The target is AMP nucleosidase from Devosia sp., possibly just one domain of the enzyme. Its site is mostly helical, with aromatic and aliphatic side chains among polar and charged ones. The binder is a helical miniprotein of 68 residues.

Target sequence: MAKTPKITLAIFASDKGPGDAERSSIMSQAGAYFAKRGAKLVCLAQKDTMPLPVITSARTAGGEVELIADQNYVLPPALKNIALQRIEGTKERLAKISAMVDCFVGLPGSLQSVTNLYFSVASVELNKPVVLLNHNNAFEIVRGFSVDVFAHTNPKAYKNIQFADNIEDLWNKISRQL

Starting binder: SDSLEIFKLFFAAEIAKRAKGNVDLVDAAFDSFNVENYSEFLSEDEIEEIKEELPELKDWVKSFLKRR

Backbone model:
């Protein structure tokens, strides 16, 4: 019998630079959670915006993780056998990620991780769902803009950008759309 | 375009973060933000369109922060 298709998620987050003090713990919890639900994770392997706690926790839980990396990025030794594609150009890497996934996930991170999320989503013109973990109001301004503006001017954006209160809620919103 | 609309959402979020949710800091946060830094991702035309829309976006951010 053919196996049920696997949900593939792009995960954008970072534990580097200024940001929420709880984000590394949240990333570790999310990585393990998604892996236990059978999701494949696709992550950017780039300096300071690599969601390493997601990657390591997902692999420890037995999950499938694939990295999209710069040509010269040196991976931590623990990841030397991970599924990997090397692509020159930041815009091209983000477009590769968006082409590979069913859904985008934003966790609390950094300016650069959110920037990477937005440009990856833009490369598919918001034709795939986005779910943002709004822990400690990390995405509350985004939610406010969607309600105030997109609800009236861009129904596609309003529908496709969703917000979750916790990791269980996040998974429920991801899985129910797919 | 949908990609430009998404980037305007990004701008609003970043300005609010730089203002630390304080409406009195929004003007300084907008003055410190340089959309030219995103030329790897945005065309010159898209950058100019965002610059033209910044005043309205700033007003929205102030309004949002005041009603909270």
């Amino acid at each position: 019998m053919a196996k049920t298709p696997k949900i593939t998620l792009a995960i954008f987050a970072s534990d580097k630079g200024p940001g929420d003090a709880e984000r590394s713990s949240i990333m570790s919890q999310a990585g393990a959670y998604f892996a236990k639900r059978g999701a494949k994770l696709v992550c950017l392997a780039q300096k300071d915006t690599m969601p390493l706690p997601v990657i390591t926790s997902a692999r420890t839980a037995g999950g499938e993780v694939e990295l999209i990396a710069d040509q010269n990025y040196v991976l931590p030794p623990a990841l030397k056998n991970i599924a990997l594609q090397r692509i020159e150009g930041t815009k091209e890497r983000l477009a590769k990620i968006s082409a590979m996934v069913d859904c985008f996930v934003g966790l609390p991170g950094s300016l650069q991780s959110v920037t990477n999320l937005y440009f990856s989503v833009a490369s598919v013109e918001l034709n795939k769902p986005v779910v943002l973990l709004n822990h400690n109001n990390a995405f509350e301004i985004v939610r406010g803009f969607s309600v105030d503006v997109f609800a009236h001017t861009n129904p596609k954006a309003y529908k496709n950008i969703q917000f979750a209160d916790n990791i269980e809620d996040l998974w429920n919103k991801i899985s129910r759309q797919l | 375009s949908d990609s430009l609309e998404i980037f305007k959402l990004f701008f609003a979020a970043e300005i609010a973060k730089r203002a630390k949710g304080n409406v009195d800091l929004v003007d300084a946060a907008f003055d410190s933000f340089n959309v030219e830094n995103y030329s790897e991702f945005l065309s010159e035309d898209e950058i100019e369109e965002i610059k033209e829309e910044l005043p309205e976006l700033k007003d929205w951010v102030k309004s949002f922060l005041k009603r909270r």

Every structure and binding outcome here is a computer prediction, with nothing measured. Each variant is built on and compared with the working design, the best so far. Changes are always to the binder, and residues numbered above 68 are always the target's.

E5, in the binder's first helix, only grazes F150 and N154. What is the verdict on E5Y?

Result: Neutral; predicted binding is flat, so E5 stays. The tyrosine rests against F150 and T153, but that extra contact brings no evident benefit.

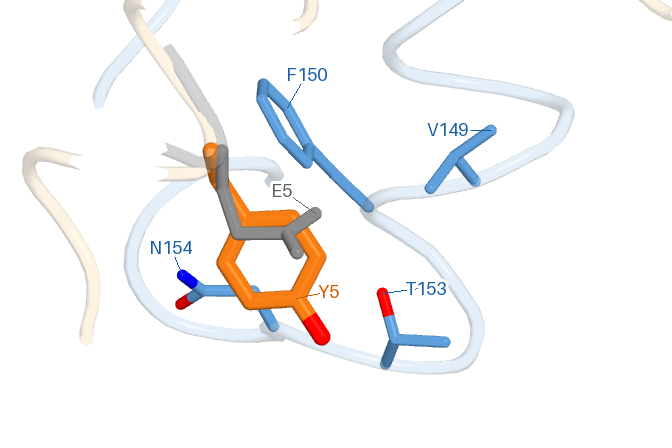
E5Y near F150 and T153, with the old side chain gray, the new one orange and target residues blue. These views use one predicted model apiece and draw its polar contacts as dashes; the text counts only contacts that most of the models share.

F64, in the fourth helix, lies against E140, I141 and G144. Does F64K bind more tightly or more loosely?

Result: More loosely, the prediction says, and F64 stays. The model cannot place this variant reliably. A flexible, charged lysine is probably a poor substitute for a flat ring over I141 and G144.

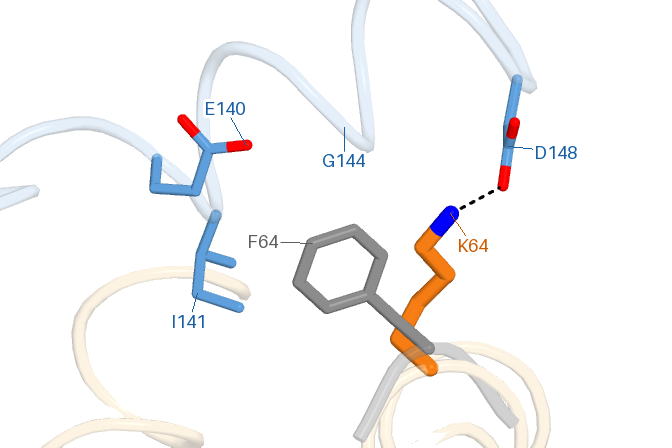
F64K beside E140, I141 and G144.

K8, in the first helix, makes no lasting target contact. Does K8L gain or lose affinity?

Result: It gains predicted affinity and becomes the working design. Leucine makes no lasting contact either, but binder F11 now reaches L111 and K17 reaches A138, while I6 leaves L126. The effect looks indirect, perhaps through a steadier helix.

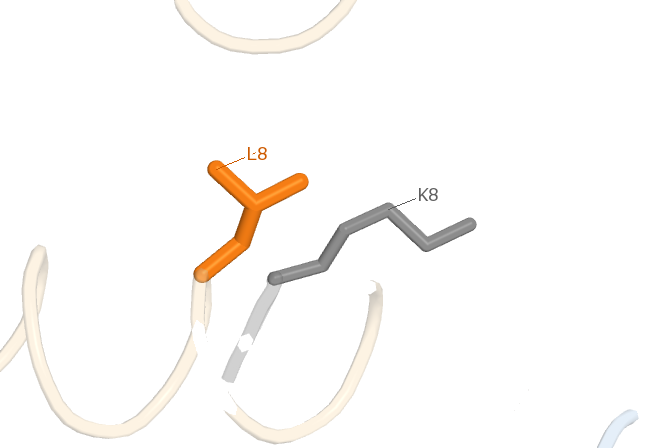
K8L, with no target residue close enough to draw.

A16, further along that helix, just brushes I141. How does A16R fare?

Result: Unfavourably; predicted binding falls, and A16 stays. Arginine leans on I141, but binder A13 loses that residue, F11 loses L111 and E40 loses its hydrogen bond to T90. The long side chain may nudge the binder out of place.

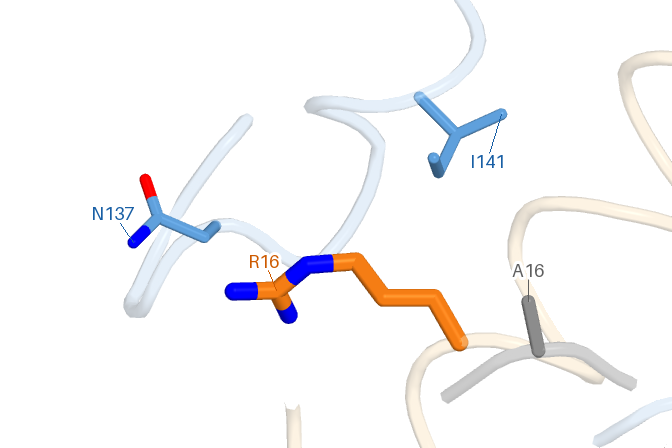
A16R near N137 and I141.

A13 touches I141, E40 in the third helix hydrogen-bonds to T90, and the terminal R68 skims N137 and E140. Do A13R, E40R and R68K together tighten or loosen binding?

Result: Predicted binding is far looser, and none is kept. R13 bonds to the A138 backbone and contacts F139, I141 and V142, but R40 lacks the T90 bond and K68 has no steady partner. The blame cannot be pinned on one change.

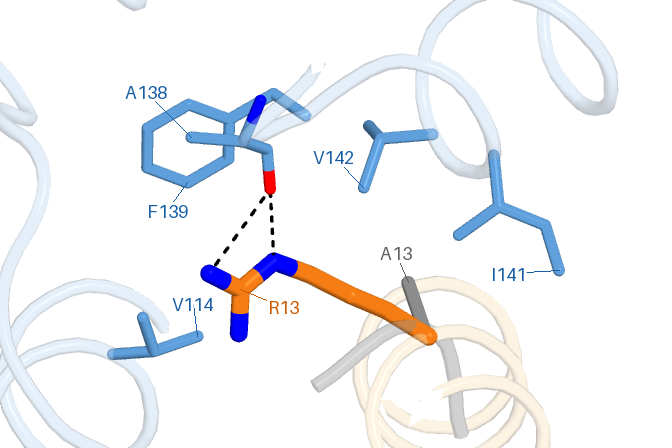
A13R among A138, F139, I141 and V142.

E14, in the first helix, spans S110, L111 and V114. Does E14D gain or lose affinity?

Result: It loses predicted affinity, so E14 stays. Aspartate carries the same charge but reaches only L111, suggesting that glutamate's extra length matters.

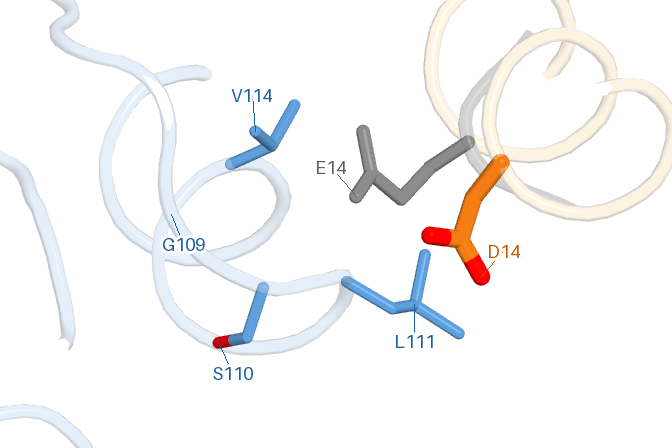
E14D beside S110, L111 and V114.

F10 nestles among V114, Y118, L132, V142 and I161. Y38, in the third helix, touches T115, and F64 covers E140, I141 and G144. What is the verdict on F10E, Y38L and F64Y together?

Result: Very unfavourable; predicted binding drops sharply, and all are discarded. E10 sits by L111 and hydrogen-bonds to T115, L38 hardly reaches T115, and Y64 bonds to E140. Trading a buried ring for a charge is a plausible culprit, though it is not tested alone.

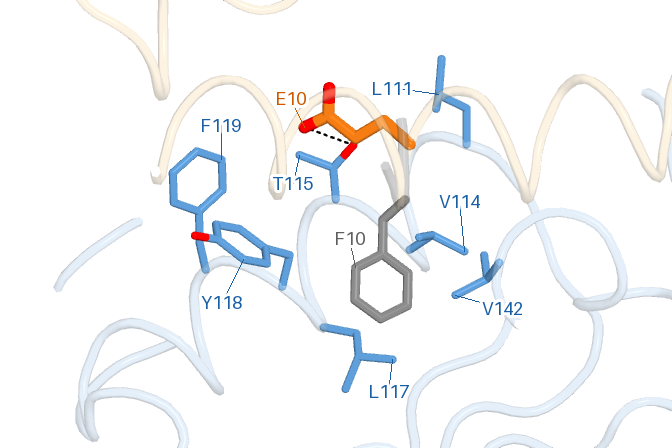
F10E near L111, V114, T115 and Y118.

F7, in the first helix, meets the rings of Y118 and F119. Is F7W a tighter or looser binder?

Result: Looser in the model, so F7 stays. Tryptophan contacts F119 and A122, and the binder shifts: S3 and I6 lose their contacts with Y118, and D2 approaches the like-charged E125. The double ring may be too bulky.

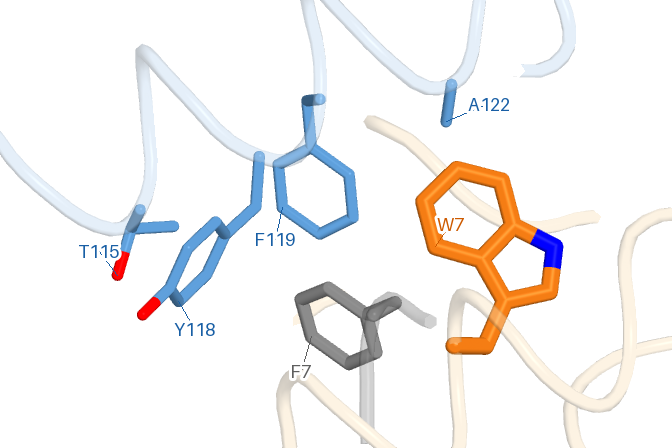
F7W near Y118, F119 and A122.

K17 touches A138 and hydrogen-bonds to its backbone. Does K17E gain or lose affinity?

Result: Predicted affinity falls, and K17 stays. Glutamate forms a salt bridge with the target's R23, but the A138 bond goes and binder F10 loses V114. In this setting, the new charge pair apparently cannot compensate.

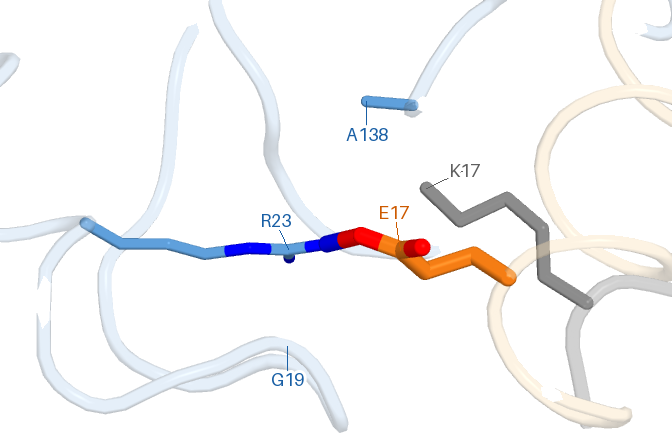
K17E with the target's G19, R23 and A138.

L9 sits against V142, F145 and F150, A16 brushes I141, and F64 covers E140, I141 and G144. How do L9E, A16V and F64Y fare together?

Result: Predicted binding is far weaker, and none is kept. V16 contacts I141, and Y64 again bonds to E140. E9 keeps leucine's hydrophobic neighbours, where a charge is probably costly, although the other changes could contribute.

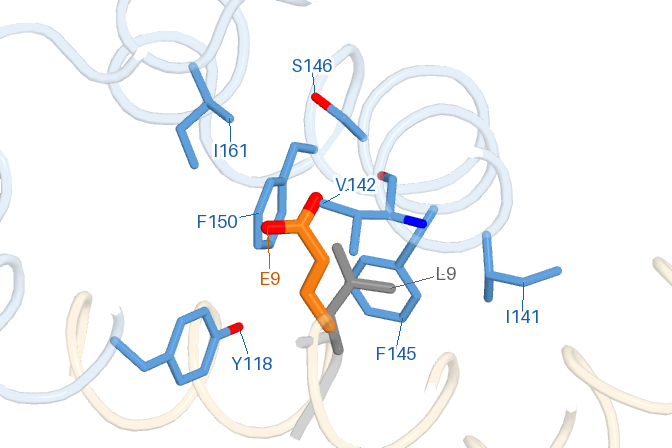
L9E against V142, F145 and F150.

A13 offers I141 only a methyl group. Does A13Q bind more tightly or more loosely?

Result: More tightly, by prediction, and it joins K8L in the working design. Glutamine contacts F139, I141 and V142 and hydrogen-bonds to the backbone of E140, I141 and V142. Its neutral amide likely suits the exposed backbone at the start of this target helix.

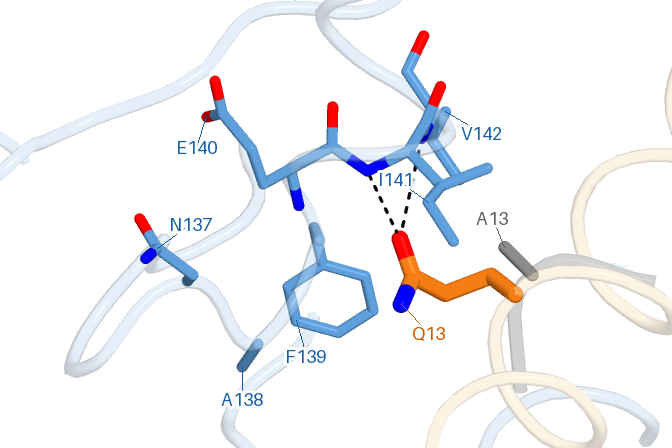
A13Q beside F139, E140, I141 and V142.

With Q13 in place, K17 still bonds to the A138 backbone. Does K17E gain or lose affinity here?

Result: It loses a great deal of predicted affinity, so K17 stays. Glutamate only grazes L111, and the binder moves, with I6 leaving F150 and F10 leaving L132. The lysine may help anchor this particular arrangement.

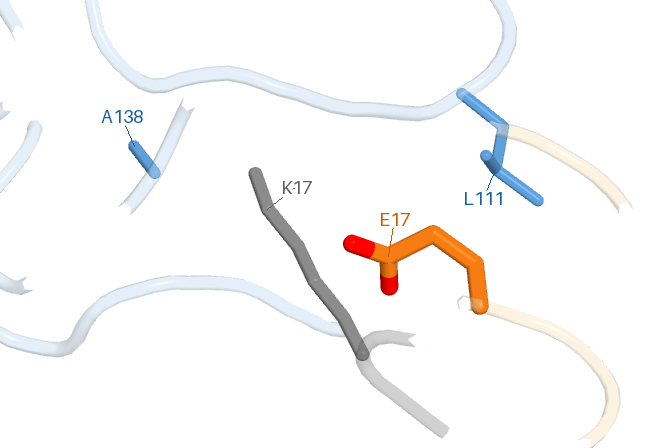
K17E near L111 and A138.

I6, in the first helix, contacts Y118, F150 and A157. K17 holds A138, and R68 has no steady partner. What is the verdict on I6V, K17R and R68K?

Result: Strongly unfavourable for predicted binding, and all are dropped. V6 touches Y118 and I161, R17 finds no lasting contact, and K68 pairs with E140 but sits near the positive R143. Losing the A138 bond may contribute, but no change is isolated.

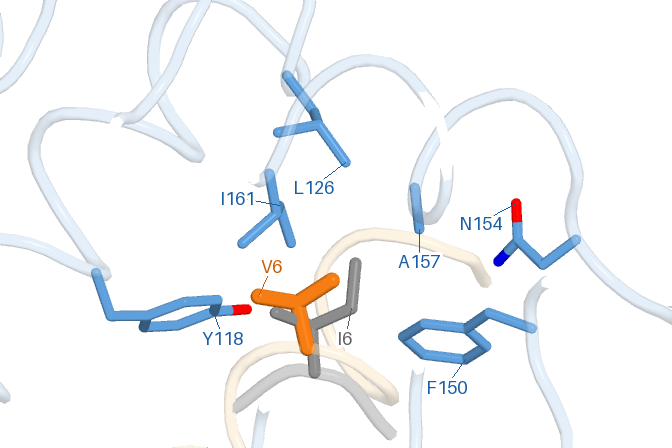
I6V near Y118, F150, A157 and I161.

I6 contacts Y118, F150 and A157, F10 sits among V114, Y118, L132 and V142, and K17 bonds to A138. Do I6L, F10L and K17E together tighten or loosen binding?

Result: They tighten predicted binding, and all three enter the working design. The binder settles differently: L6 meets Y118 and V121, L10 meets T115 and Y118, and E17 just skims L111. Binder F7 gains A122 and L9 gains Y118. Since K17E alone is harmful, the leucines may allow a fit that no longer needs the A138 bond, but the credit belongs to the combination.

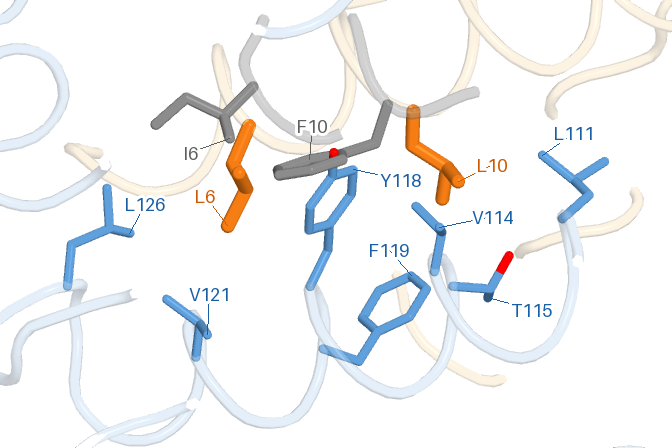
I6L and F10L near T115, Y118 and V121.

S3, early in the first helix, lightly touches A122 and E125. Does S3V gain or lose affinity?

Result: It loses predicted affinity, and S3 stays. Valine only brushes F119 and A122, while binder F7 loses both. The branched side chain may get in that ring's way.

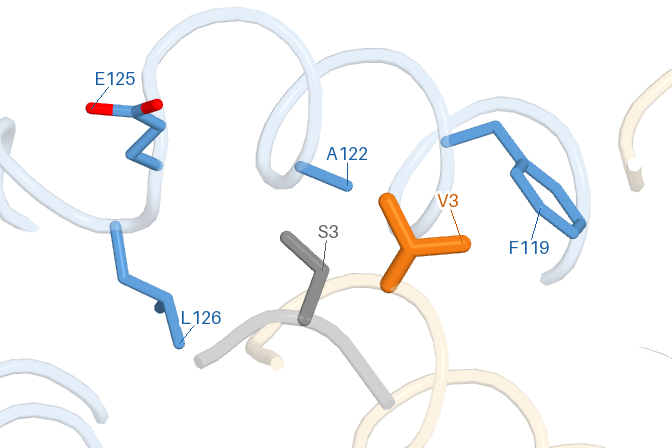
S3V near F119, A122 and E125.

S3 skims A122 and E125, L10 rests on T115 and Y118, and E56 in the fourth helix has no steady contact. How do S3I, L10F and E56S fare?

Result: Predicted binding drops steeply, and none is kept. I3 contacts Y118, A122 and L126, F10 reaches in toward L117, L132 and F139, and S56 stays unengaged. However, L6 loses V121, F7 loses A122 and L9 loses Y118. The added bulk may undo the new fit, though the individual effects are unknown.

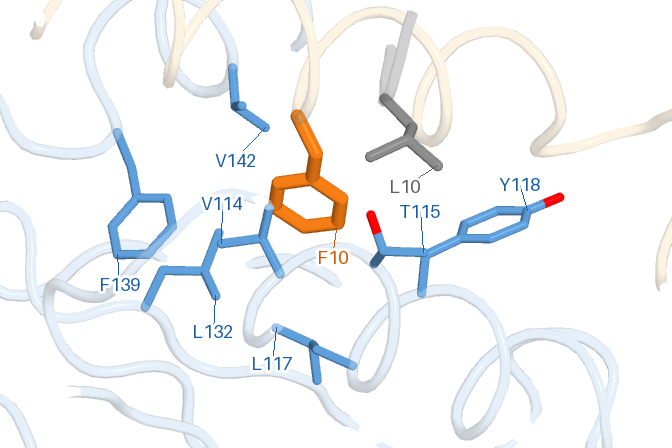
L10F among V114, L117, Y118, L132 and F139.

F7 now lies against F119 and A122. Is F7Y a tighter or looser binder?

Result: Neither; it is predicted to bind about as well, so F7 stays. Tyrosine keeps both partners, and its hydroxyl seems to add nothing.

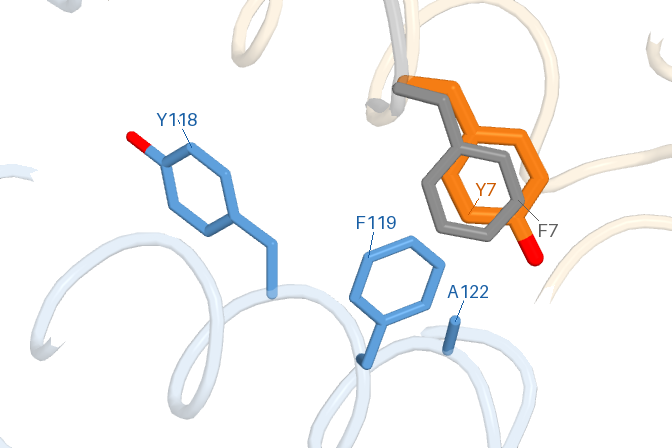
F7Y beside F119 and A122.

Does F7I, which removes the ring touching F119 and A122, gain or lose affinity?

Result: Neither gain nor loss is predicted, and F7 stays. Isoleucine still contacts F119, suggesting that a moderately sized hydrophobic group is enough.

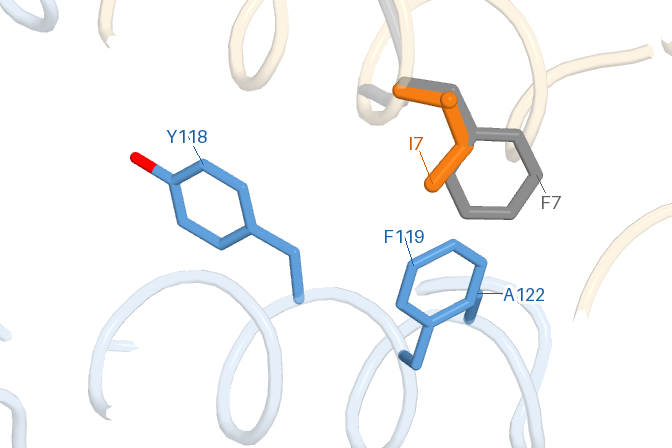
F7I near Y118, F119 and A122.

The best design overall carries I6L, K8L, F10L, A13Q and K17E. It is predicted to bind far better than the starting binder, and the model is confident of its interface.

Final binder: SDSLELFLLLFAQEIAERAKGNVDLVDAAFDSFNVENYSEFLSEDEIEEIKEELPELKDWVKSFLKRR

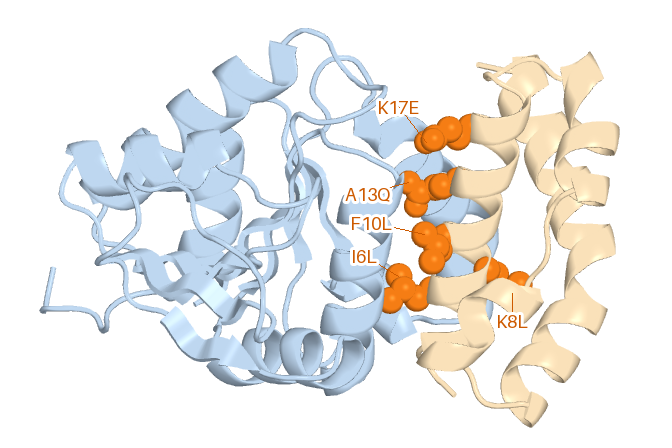
The final complex, with the target pale blue, the binder pale orange and the side chains that differ from the start as orange spheres.

So what does this target want? The predictions favor a hydrophobic face on the binder's first helix, with L6, L9 and L10 gathered around Y118 and L9 also reaching V142, F145 and F150. Position 7 needs to cover F119, which phenylalanine, tyrosine or isoleucine can do. They also favor leucine at 8, away from the target, glutamate over aspartate at 14, and glutamine at 13, which in the final fit hydrogen-bonds to Y118 and touches I141.

Unchanged residues complete the modelled interface. Y38, F41 and L42 surround F119, while L57, W60 and F64 cover the helix bearing I141 and F145. W60 and R67 bond to D148, and D2 engages N154 and K156.

The predictions argue against tryptophan at 7, arginine at 16, lysine at 64 and branched side chains at 3. Charges at 9 and 10 also look risky, though they appear only alongside other changes. Position 17 depends on context: glutamate is disfavored alone, yet belongs to the best design when it arrives with L6 and L10.